A methionine on an exposed loop sat in the middle of this site, flanked by aromatic side chains, with charged patches farther out. The target was a MoaD/ThiS family protein from a Saprospiraceae bacterium, and the binder was a nanobody. All structures and effects on binding here came from computational prediction, not laboratory measurement.

Target: MIIKCFGIAKDITESKDIVIKDQHPESVAELRSFLRDSYPSFNKIPEYMVAVNMEYAPDDQLISENDVIAIIPPVSGG

Starting nanobody: QVQLAESGGGLVQPGGSLRLSCSASGGSDPLWAMGWYRQAPGKQRELVASIFLSDGDITNYADSVKGRFTISRDNVEKRVYLEMNNLKPEDTAVYYCNAKAYRRDYWGQGTQVTVSS

Folding the sequences together gives this model.
């Protein structure tokens, strides 16, 4: 599973991509927990959007190994 | 406001090809993706193809167009292209350029693609 990072998410992960090869999150909610556990600085962002296959996704949406995931934080500077 | 300018639609026979172009200008919102949606009469608008604006390596295609359509972008300009090959009557629709920012979508006015013998 590849997770694309934008804005401040790139700074937190120090990468534009996160690659998960083993157990991957099975929902957007689990993905958010994974990010907080792996990169504690995500707890400091008041909000961000998750996109699945280029569509914004709710927390209860299921995700699979082949889905393309993006982390979209708010516009910085504002 | 981000403004989208589309071109390249038209009438073509089955098996033919068209190339759509879309450019984004104006606005201060960072864009994370651009792509193409289409809407046929009486149907819901559906995703055709999209591409991340950061890398250009990651694309997403509707199953109905995989292998026939290719999305690409110009790294210098905020511009995307849709190469449509082996066109079929069921591809007939208005094609809309889309650009995505944080919690905001921008849409073009649409360009008609008609595939008919």
């Amino acid at each position: 599973m590849i997770i694309k990072c934008f804005g401040i998410a790139k700074d937190i992960t120090e990468s534009k991509d996160i690659v998960i090869k083993d157990q991957h999150p099975e929902s957007v909610a689990e993905l958010r927990s994974f990010l907080r556990d792996s990169y504690p600085s995500f707890n400091k962002i008041p909000e961000y959007m998750v996109a699945v296959n280029m569509e914004y996704a709710p927390d209860d949406q299921l995700i699979s190994e082949n889905d393309v995931i993006a982390i979209i934080p708010p516009v910085s500077g504002g | 406001q981000v403004q989208l300018a589309e071109s390249g639609g038209g009438l073509v026979q089955p098996g033919g090809s068209l190339r759509l172009s879309c450019s984004a200008s104006g606005g201060s919102d960072p864009l994370w993706a651009m792509g193409w949606y289409r809407q046929a009469p009486g149907k819901q608008r559906e995703l055709v193809a999209s591409i991340f604006l950061s890398d250009g390596d990651i694309t997403n295609y509707a199953d109905s167009v995989k292998g026939r359509f290719t999305i690409s972008r110009d790294n210098v300009e905020k511009r995307v292209y849709l190469e449509m090959n082996n066109l079929k009557p069921e591809d007939t629709a208005v094609y809309y350029c889309n650009a995505k920012a944080y919690r905001r979508d921008y849409w073009g006015q649409g360009t008609q693609v008609t595939v008919s013998s």

Numbering runs sequentially along each chain, not by an antibody scheme. At the start, that methionine, target Met54, lay against the binder's Trp32 in CDR1 and Ser50 and Phe52 in CDR2, while CDR3 reached target Glu47, Met49 and Tyr56.

The first candidate was p.Phe52Ala+p.Ile58Val+p.Tyr102Phe. Phe52 had covered target Lys4, Phe6, Met54, Val68 and Ala70, Ile58 had touched target Lys4, and Tyr102 had hydrogen-bonded to target Glu47 beside a hydrophobic patch. Together, the mutations improved predicted binding and were kept. Ala52 touched only target Met54, Val58 added target Met54 and Val68, and Phe102 stayed on target Met49, Ile72, Pro73 and Pro74. The tyrosine hydroxyl seemed dispensable, though no single mutation could be credited.

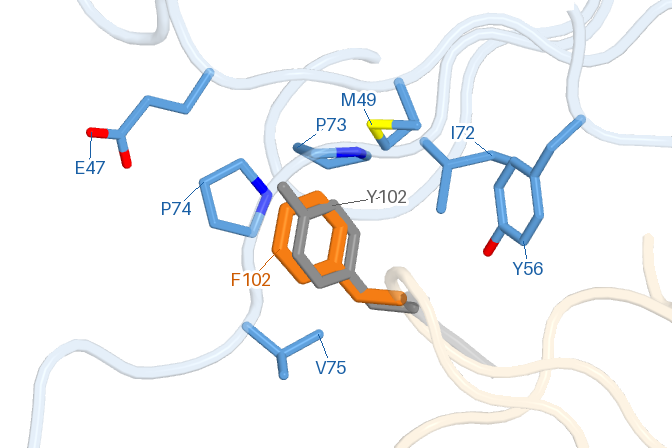
The p.Tyr102Phe mutation, old side chain gray and new orange, with target residues including Glu47, Met49 and Ile72 in blue. Throughout, dashed lines are the polar contacts of just the one model drawn; a bond that most other predictions lack is treated as absent in the text.

Next, p.Arg103Lys changed a CDR3 residue that touched target Met49 and made a backbone hydrogen bond to target Tyr56. Predicted affinity was about level with the best design so far, so arginine stayed. Lysine kept both contacts and added a salt bridge to target Glu47, without evident benefit.

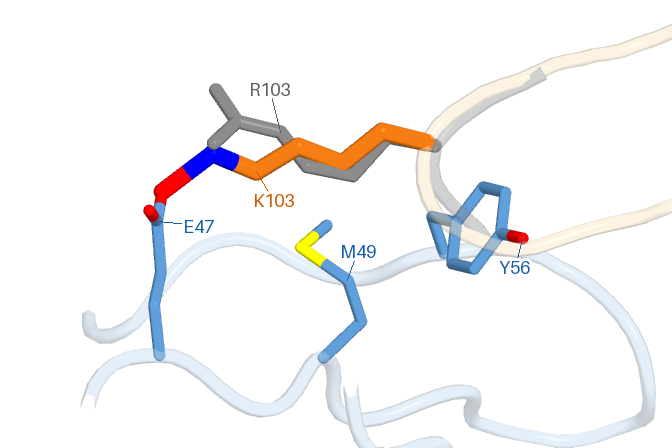
The p.Arg103Lys mutation beside target Glu47, Met49 and Tyr56.

With p.Ala52Leu, the residue replaced had reached only target Met54. The predicted effect was favorable, and leucine was carried forward. It also contacted target Lys4, Phe6 and Val68, probably filling hydrophobic space that alanine had left empty.

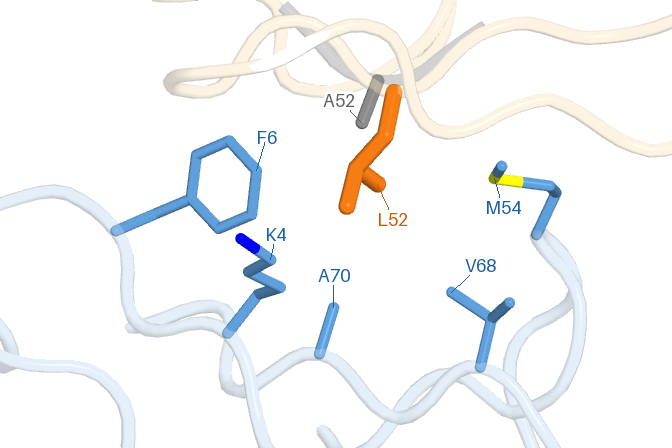
The p.Ala52Leu mutation among target Lys4, Phe6, Met54 and Val68.

In p.Ser54Arg+p.Arg104Ile, the serine had rested on target Phe6 and the arginine had grazed target Tyr56. Next to the best design so far, this candidate was predicted to bind better, and both mutations stayed. Arg54 formed a salt bridge with target Asp17 and hydrogen bonds to the backbone of target Cys5 and Lys16, while binder Asp55 regained a salt bridge to target Lys4. Ile104 remained peripheral. The polar network plausibly outweighed placing arginine near the positive target Lys4, although neither mutation was tested alone.

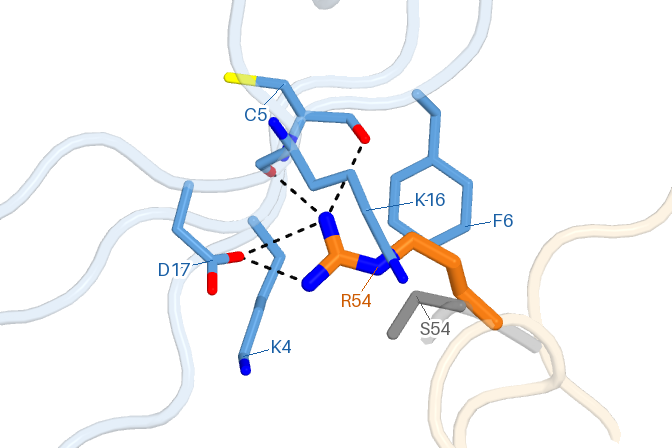
The p.Ser54Arg mutation with target Lys4, Cys5, Phe6, Lys16 and Asp17.

Then p.Arg54Gly+p.Phe102Leu altered that arginine and the ring lying on target Glu47, Met49, Ile72, Pro73 and Pro74. In this binder, the pair severely impaired predicted binding. No reliable binding arrangement emerged, so the likely explanation, weakening two separate anchors at once, remained an inference.

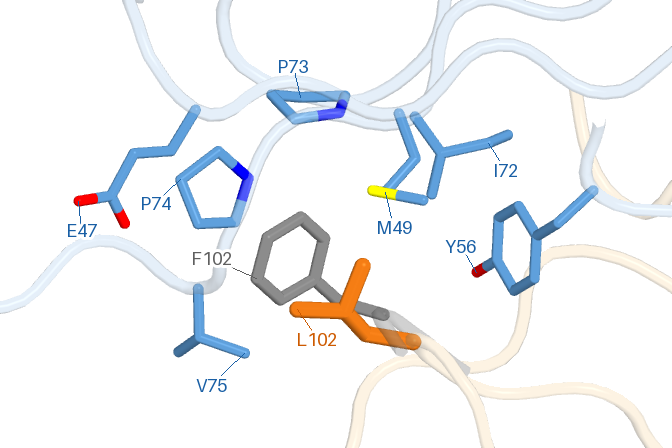
The p.Phe102Leu mutation near target Met49, Ile72, Pro73 and Pro74.

Before p.Thr59Trp+p.Ala101Ile+p.Arg103Glu, Thr59 had skimmed target Met54, the Ala101 backbone had bonded to target Tyr56, and Arg103 had leaned on target Met49. Computed affinity fell far below that of the best design so far. All three new residues made only marginal contact, and binder Trp32 lost its hydrogen bond to target Tyr56. Glutamate near target Glu47 may have been repelled, but the two bulkier replacements could also have contributed.

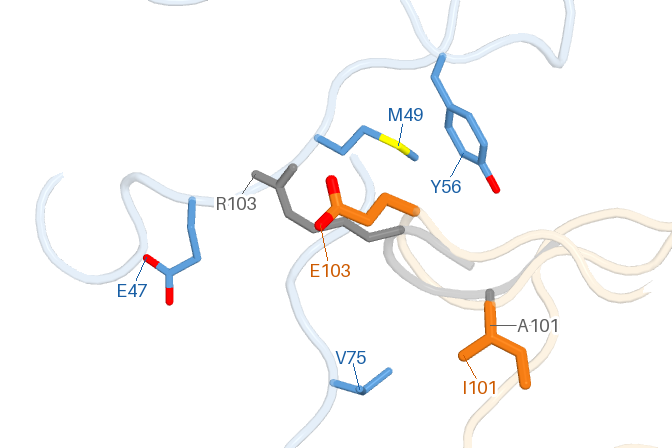
The p.Ala101Ile+p.Arg103Glu mutations with target Glu47, Met49, Tyr56 and Val75.

The candidate p.Asp55Trp+p.Lys100Leu+p.Asp105Leu exchanged three charges for hydrophobic groups. Asp55 had paired with target Lys4 and Lys100 with target Glu55, while Asp105 had brushed target Tyr56. The prediction was strongly unfavorable. The complex could not be modelled with confidence, perhaps because both salt bridges had been removed.

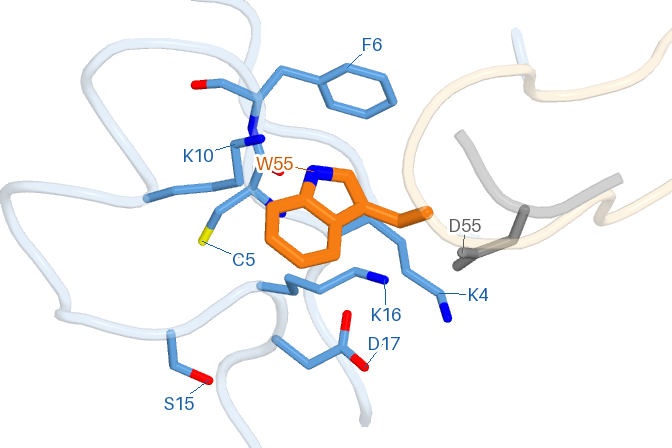
The p.Asp55Trp mutation, overlaid on the earlier design's pose, near target Lys4, Lys16 and Asp17.

In p.Thr59His+p.Phe102Met, the threonine had hardly reached target Met54, whereas the phenylalanine had covered the patch around target Ile72. This variant was predicted to bind far worse than the best design so far. His59 stayed marginal and Met102 touched much the same patch, so the contacts explained little. A flat, rigid ring may have fitted the target's prolines better than a flexible chain.

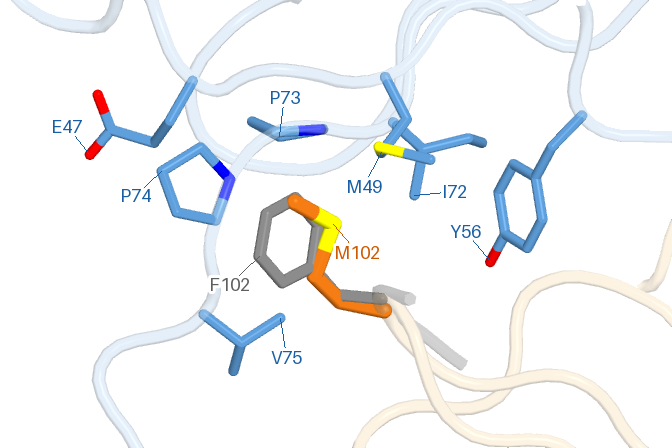
The p.Phe102Met mutation against target Met49, Ile72, Pro73 and Pro74.

Lysine returned in p.Arg103Lys+p.Asp105Glu, where Arg103 had contacted target Met49 and Asp105 had lain at the edge of target Tyr56. Introduced together, they improved modelled binding and were adopted. Lys103 made a salt bridge to target Glu47 and a backbone hydrogen bond to target Tyr56. However, Glu105 approached the like-charged target Glu55, which lost its bridge to binder Lys100. Since lysine alone had been neutral earlier, the gain may have depended on Glu105 or on the intervening mutations.

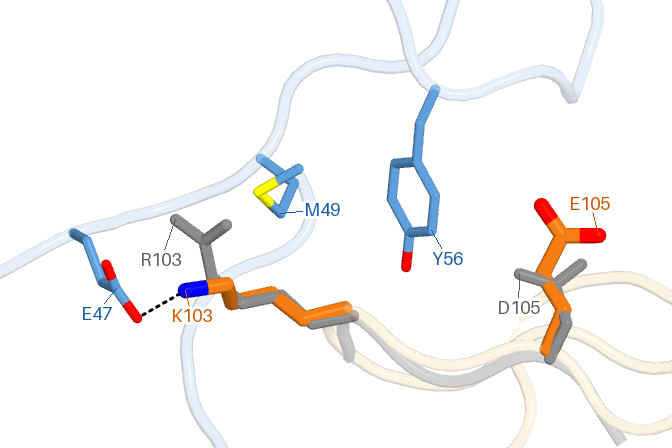
The p.Arg103Lys+p.Asp105Glu mutations with target Glu47, Met49 and Tyr56.

For p.Leu52Phe+p.Ala101Leu, the existing contacts were Leu52 on target Lys4, Phe6 and Met54, and the Ala101 backbone on target Tyr56. Expected affinity diminished, and the pair was dropped. Phe52 additionally reached target Val68 and Ala70, and Leu101 kept the backbone bond. More contact evidently did not mean a better fit, and either larger residue might have caused crowding.

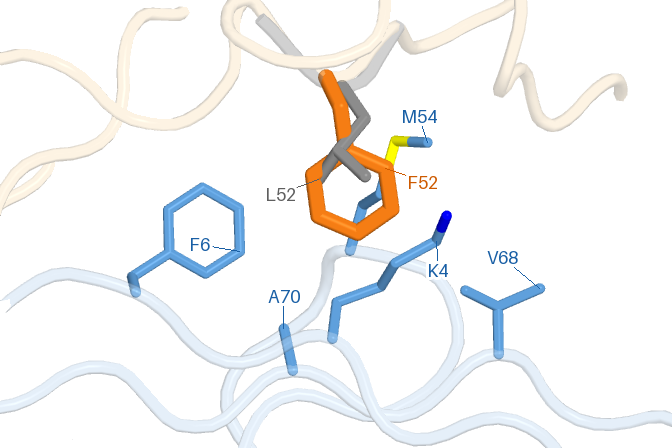
The p.Leu52Phe mutation among target Phe6, Met54, Val68 and Ala70.

The single mutation p.Lys103Tyr replaced the lysine engaging target Glu47, Met49 and Tyr56. Its computed effect was highly unfavorable. Tyrosine retained only the packing against target Met49, suggesting that a flexible, positive side chain suited this acidic neighborhood better than a neutral ring.

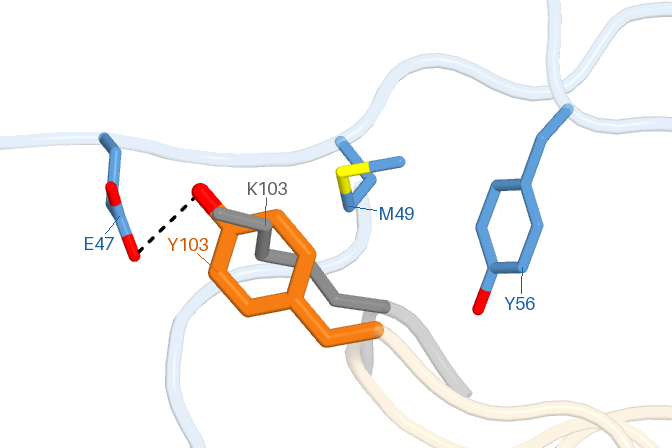
The p.Lys103Tyr mutation beside target Glu47, Met49 and Tyr56.

With p.Trp32Val+p.Phe102Ile+p.Lys103Ile, that lysine changed along with the ring on the target's prolines and Trp32, which had spanned target Phe6, Ala51, Met54, Tyr56 and Ile72. Compared with the best design so far, it was expected to bind much worse. No dependable pose was found. Short branched chains probably could not replace two aromatic surfaces and a charge.

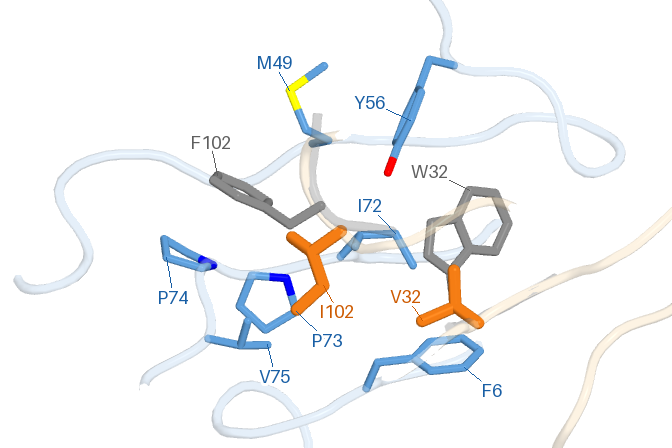
The p.Trp32Val+p.Phe102Ile mutations, superimposed on the earlier design's pose, with target Phe6, Met49, Tyr56 and Ile72.

In CDR2, p.Ser50Asp+p.Leu52Phe+p.Asp55Thr changed two residues touching target Met54 and the aspartate paired with target Lys4. These mutations greatly impaired predicted binding. Asp50 sat against target Met54, Phe52 again extended to target Val68 and Ala70, and Thr55 touched target Phe6 with no salt bridge. Both the lost ion pair and a charge pressed against methionine were plausible costs.

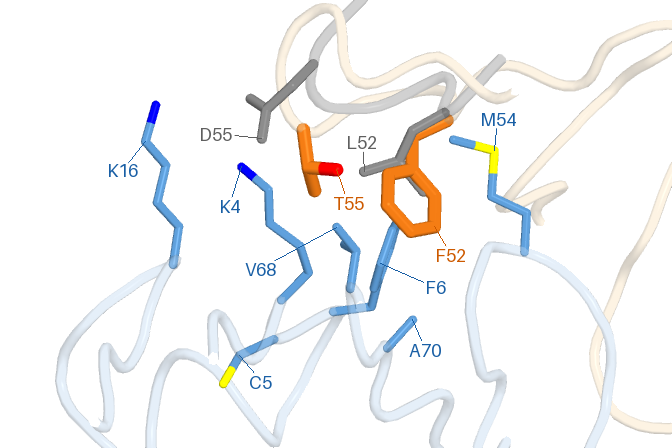
The p.Leu52Phe+p.Asp55Thr mutations near target Lys4, Phe6, Met54 and Val68.

Of the residues changed by p.Ser28Thr+p.Ser50Ile+p.Gly56Ala, only Ser50 had a consistent partner, target Met54. Predicted affinity improved over the best design so far, and all three were retained. Ile50 and binder Ala33 both contacted target Met54, while framework Leu47 and Asn60 settled against target Glu55 and Asn53, respectively. A more hydrophobic enclosure for the methionine was the likely reason, though Thr28 and Ala56, still without steady contacts, could have shaped their loops.

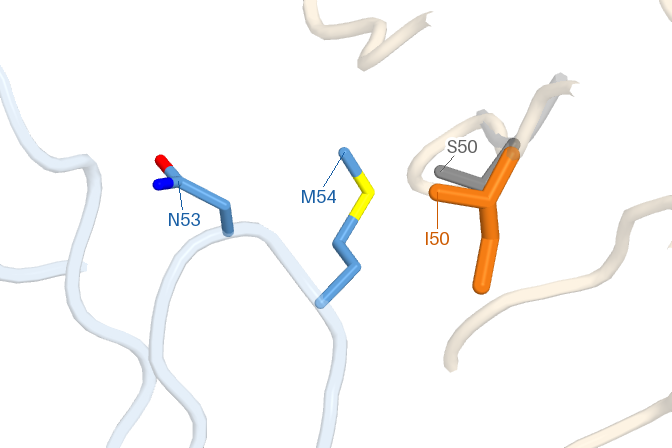
The p.Ser50Ile mutation beside target Asn53 and Met54.

Next came p.Ala101Arg, at the alanine whose backbone bonded to target Tyr56. The modelled result was very unfavorable. That bond survived, but the new packing by binder Ala33, Leu47 and Asn60 disappeared, suggesting that in this setting the long side chain shifted the nanobody.

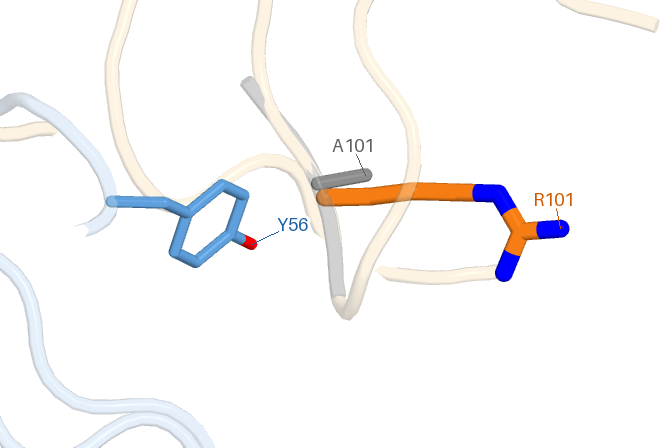
The p.Ala101Arg mutation next to target Tyr56.

The candidate p.Pro30Gly+p.Ala101Arg combined the same mutation with removal of a CDR1 proline that had lightly touched target Val75. It was predicted to bind about as well as the best design so far, which stayed unchanged. Gly30 grazed target Ser76, Arg101 kept the backbone bond, and the packing lost with arginine alone was preserved. Glycine apparently compensated, perhaps by letting CDR1 yield.

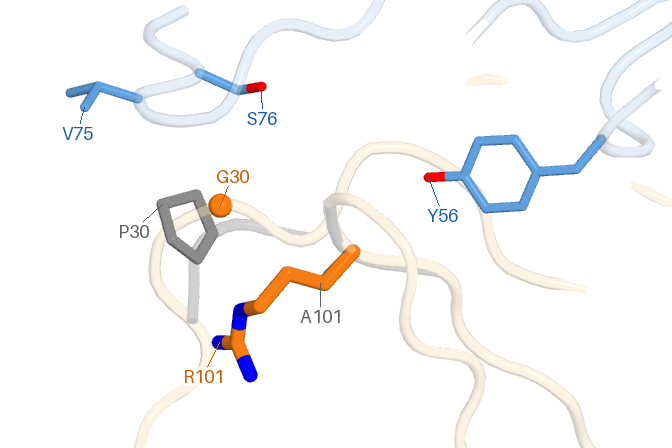
The p.Pro30Gly+p.Ala101Arg mutations with target Tyr56, Val75 and Ser76.

In p.Trp32Met+p.Leu52Phe+p.Lys100Ile, all three original residues had contacted target Met54, and Trp32 had also hydrogen-bonded to target Tyr56. The combination sharply weakened computed binding. With no trustworthy pose to inspect, disruption around the methionine was only a reasonable guess.

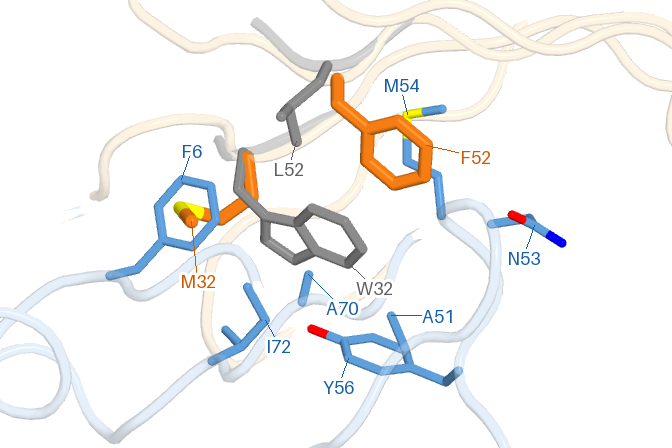
The p.Trp32Met+p.Leu52Phe mutations, placed on the earlier design's pose, with target Phe6, Met54, Tyr56 and Ile72.

The candidate p.Trp32Leu+p.Ile51Ser+p.Lys103Phe replaced the same tryptophan, an isoleucine scarcely touching target Met54, and the lysine paired with target Glu47. The prediction was again strongly unfavorable, with no convincing placement on the target. Losing the indole and the charge could have explained it, and serine might also have loosened the nanobody's own packing.

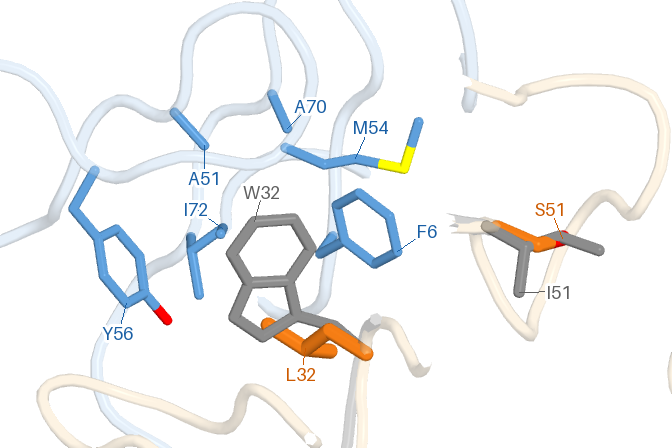
The p.Trp32Leu+p.Ile51Ser mutations near target Ala51, Met54, Tyr56 and Ile72.

The best design overall was the one completed by p.Ser28Thr+p.Ser50Ile+p.Gly56Ala. It also carried Leu52, Arg54, Val58, Phe102, Lys103, Ile104 and Glu105, had a confidently modelled interface, and was predicted to bind far better than the start.

Final nanobody: QVQLAESGGGLVQPGGSLRLSCSASGGTDPLWAMGWYRQAPGKQRELVAIILLRDADVTNYADSVKGRFTISRDNVEKRVYLEMNNLKPEDTAVYYCNAKAFKIEYWGQGTQVTVSS

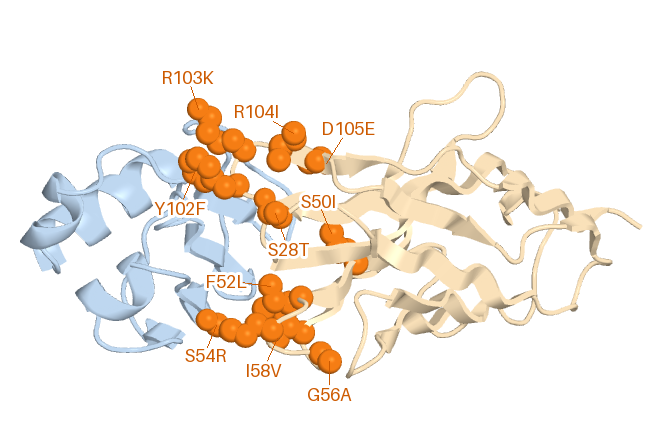
The whole final complex, target pale blue and binder pale orange, with side chains that differ from the start as orange spheres.

Overall, the predictions favored enclosing target Met54 with binder Trp32, Ala33, Ile50 and Leu52, with the tryptophan also hydrogen-bonding to target Tyr56. On one flank, they favored Phe102 on target Met49, Ile72, Pro73 and Pro74, and a positive residue at binder position 103 near target Glu47. On the other, they favored Arg54 and Asp55 opposite target Asp17 and Lys4.

They disfavored tyrosine at binder position 103 and arginine at 101 unless Pro30 became glycine, leaving alanine the safer choice there. Replacing the binder's Trp32, Phe102 or Asp55, putting an acid at 50 or 103, or enlarging Leu52 to phenylalanine also fared poorly in the predictions, although those warnings rested only on candidates with several mutations.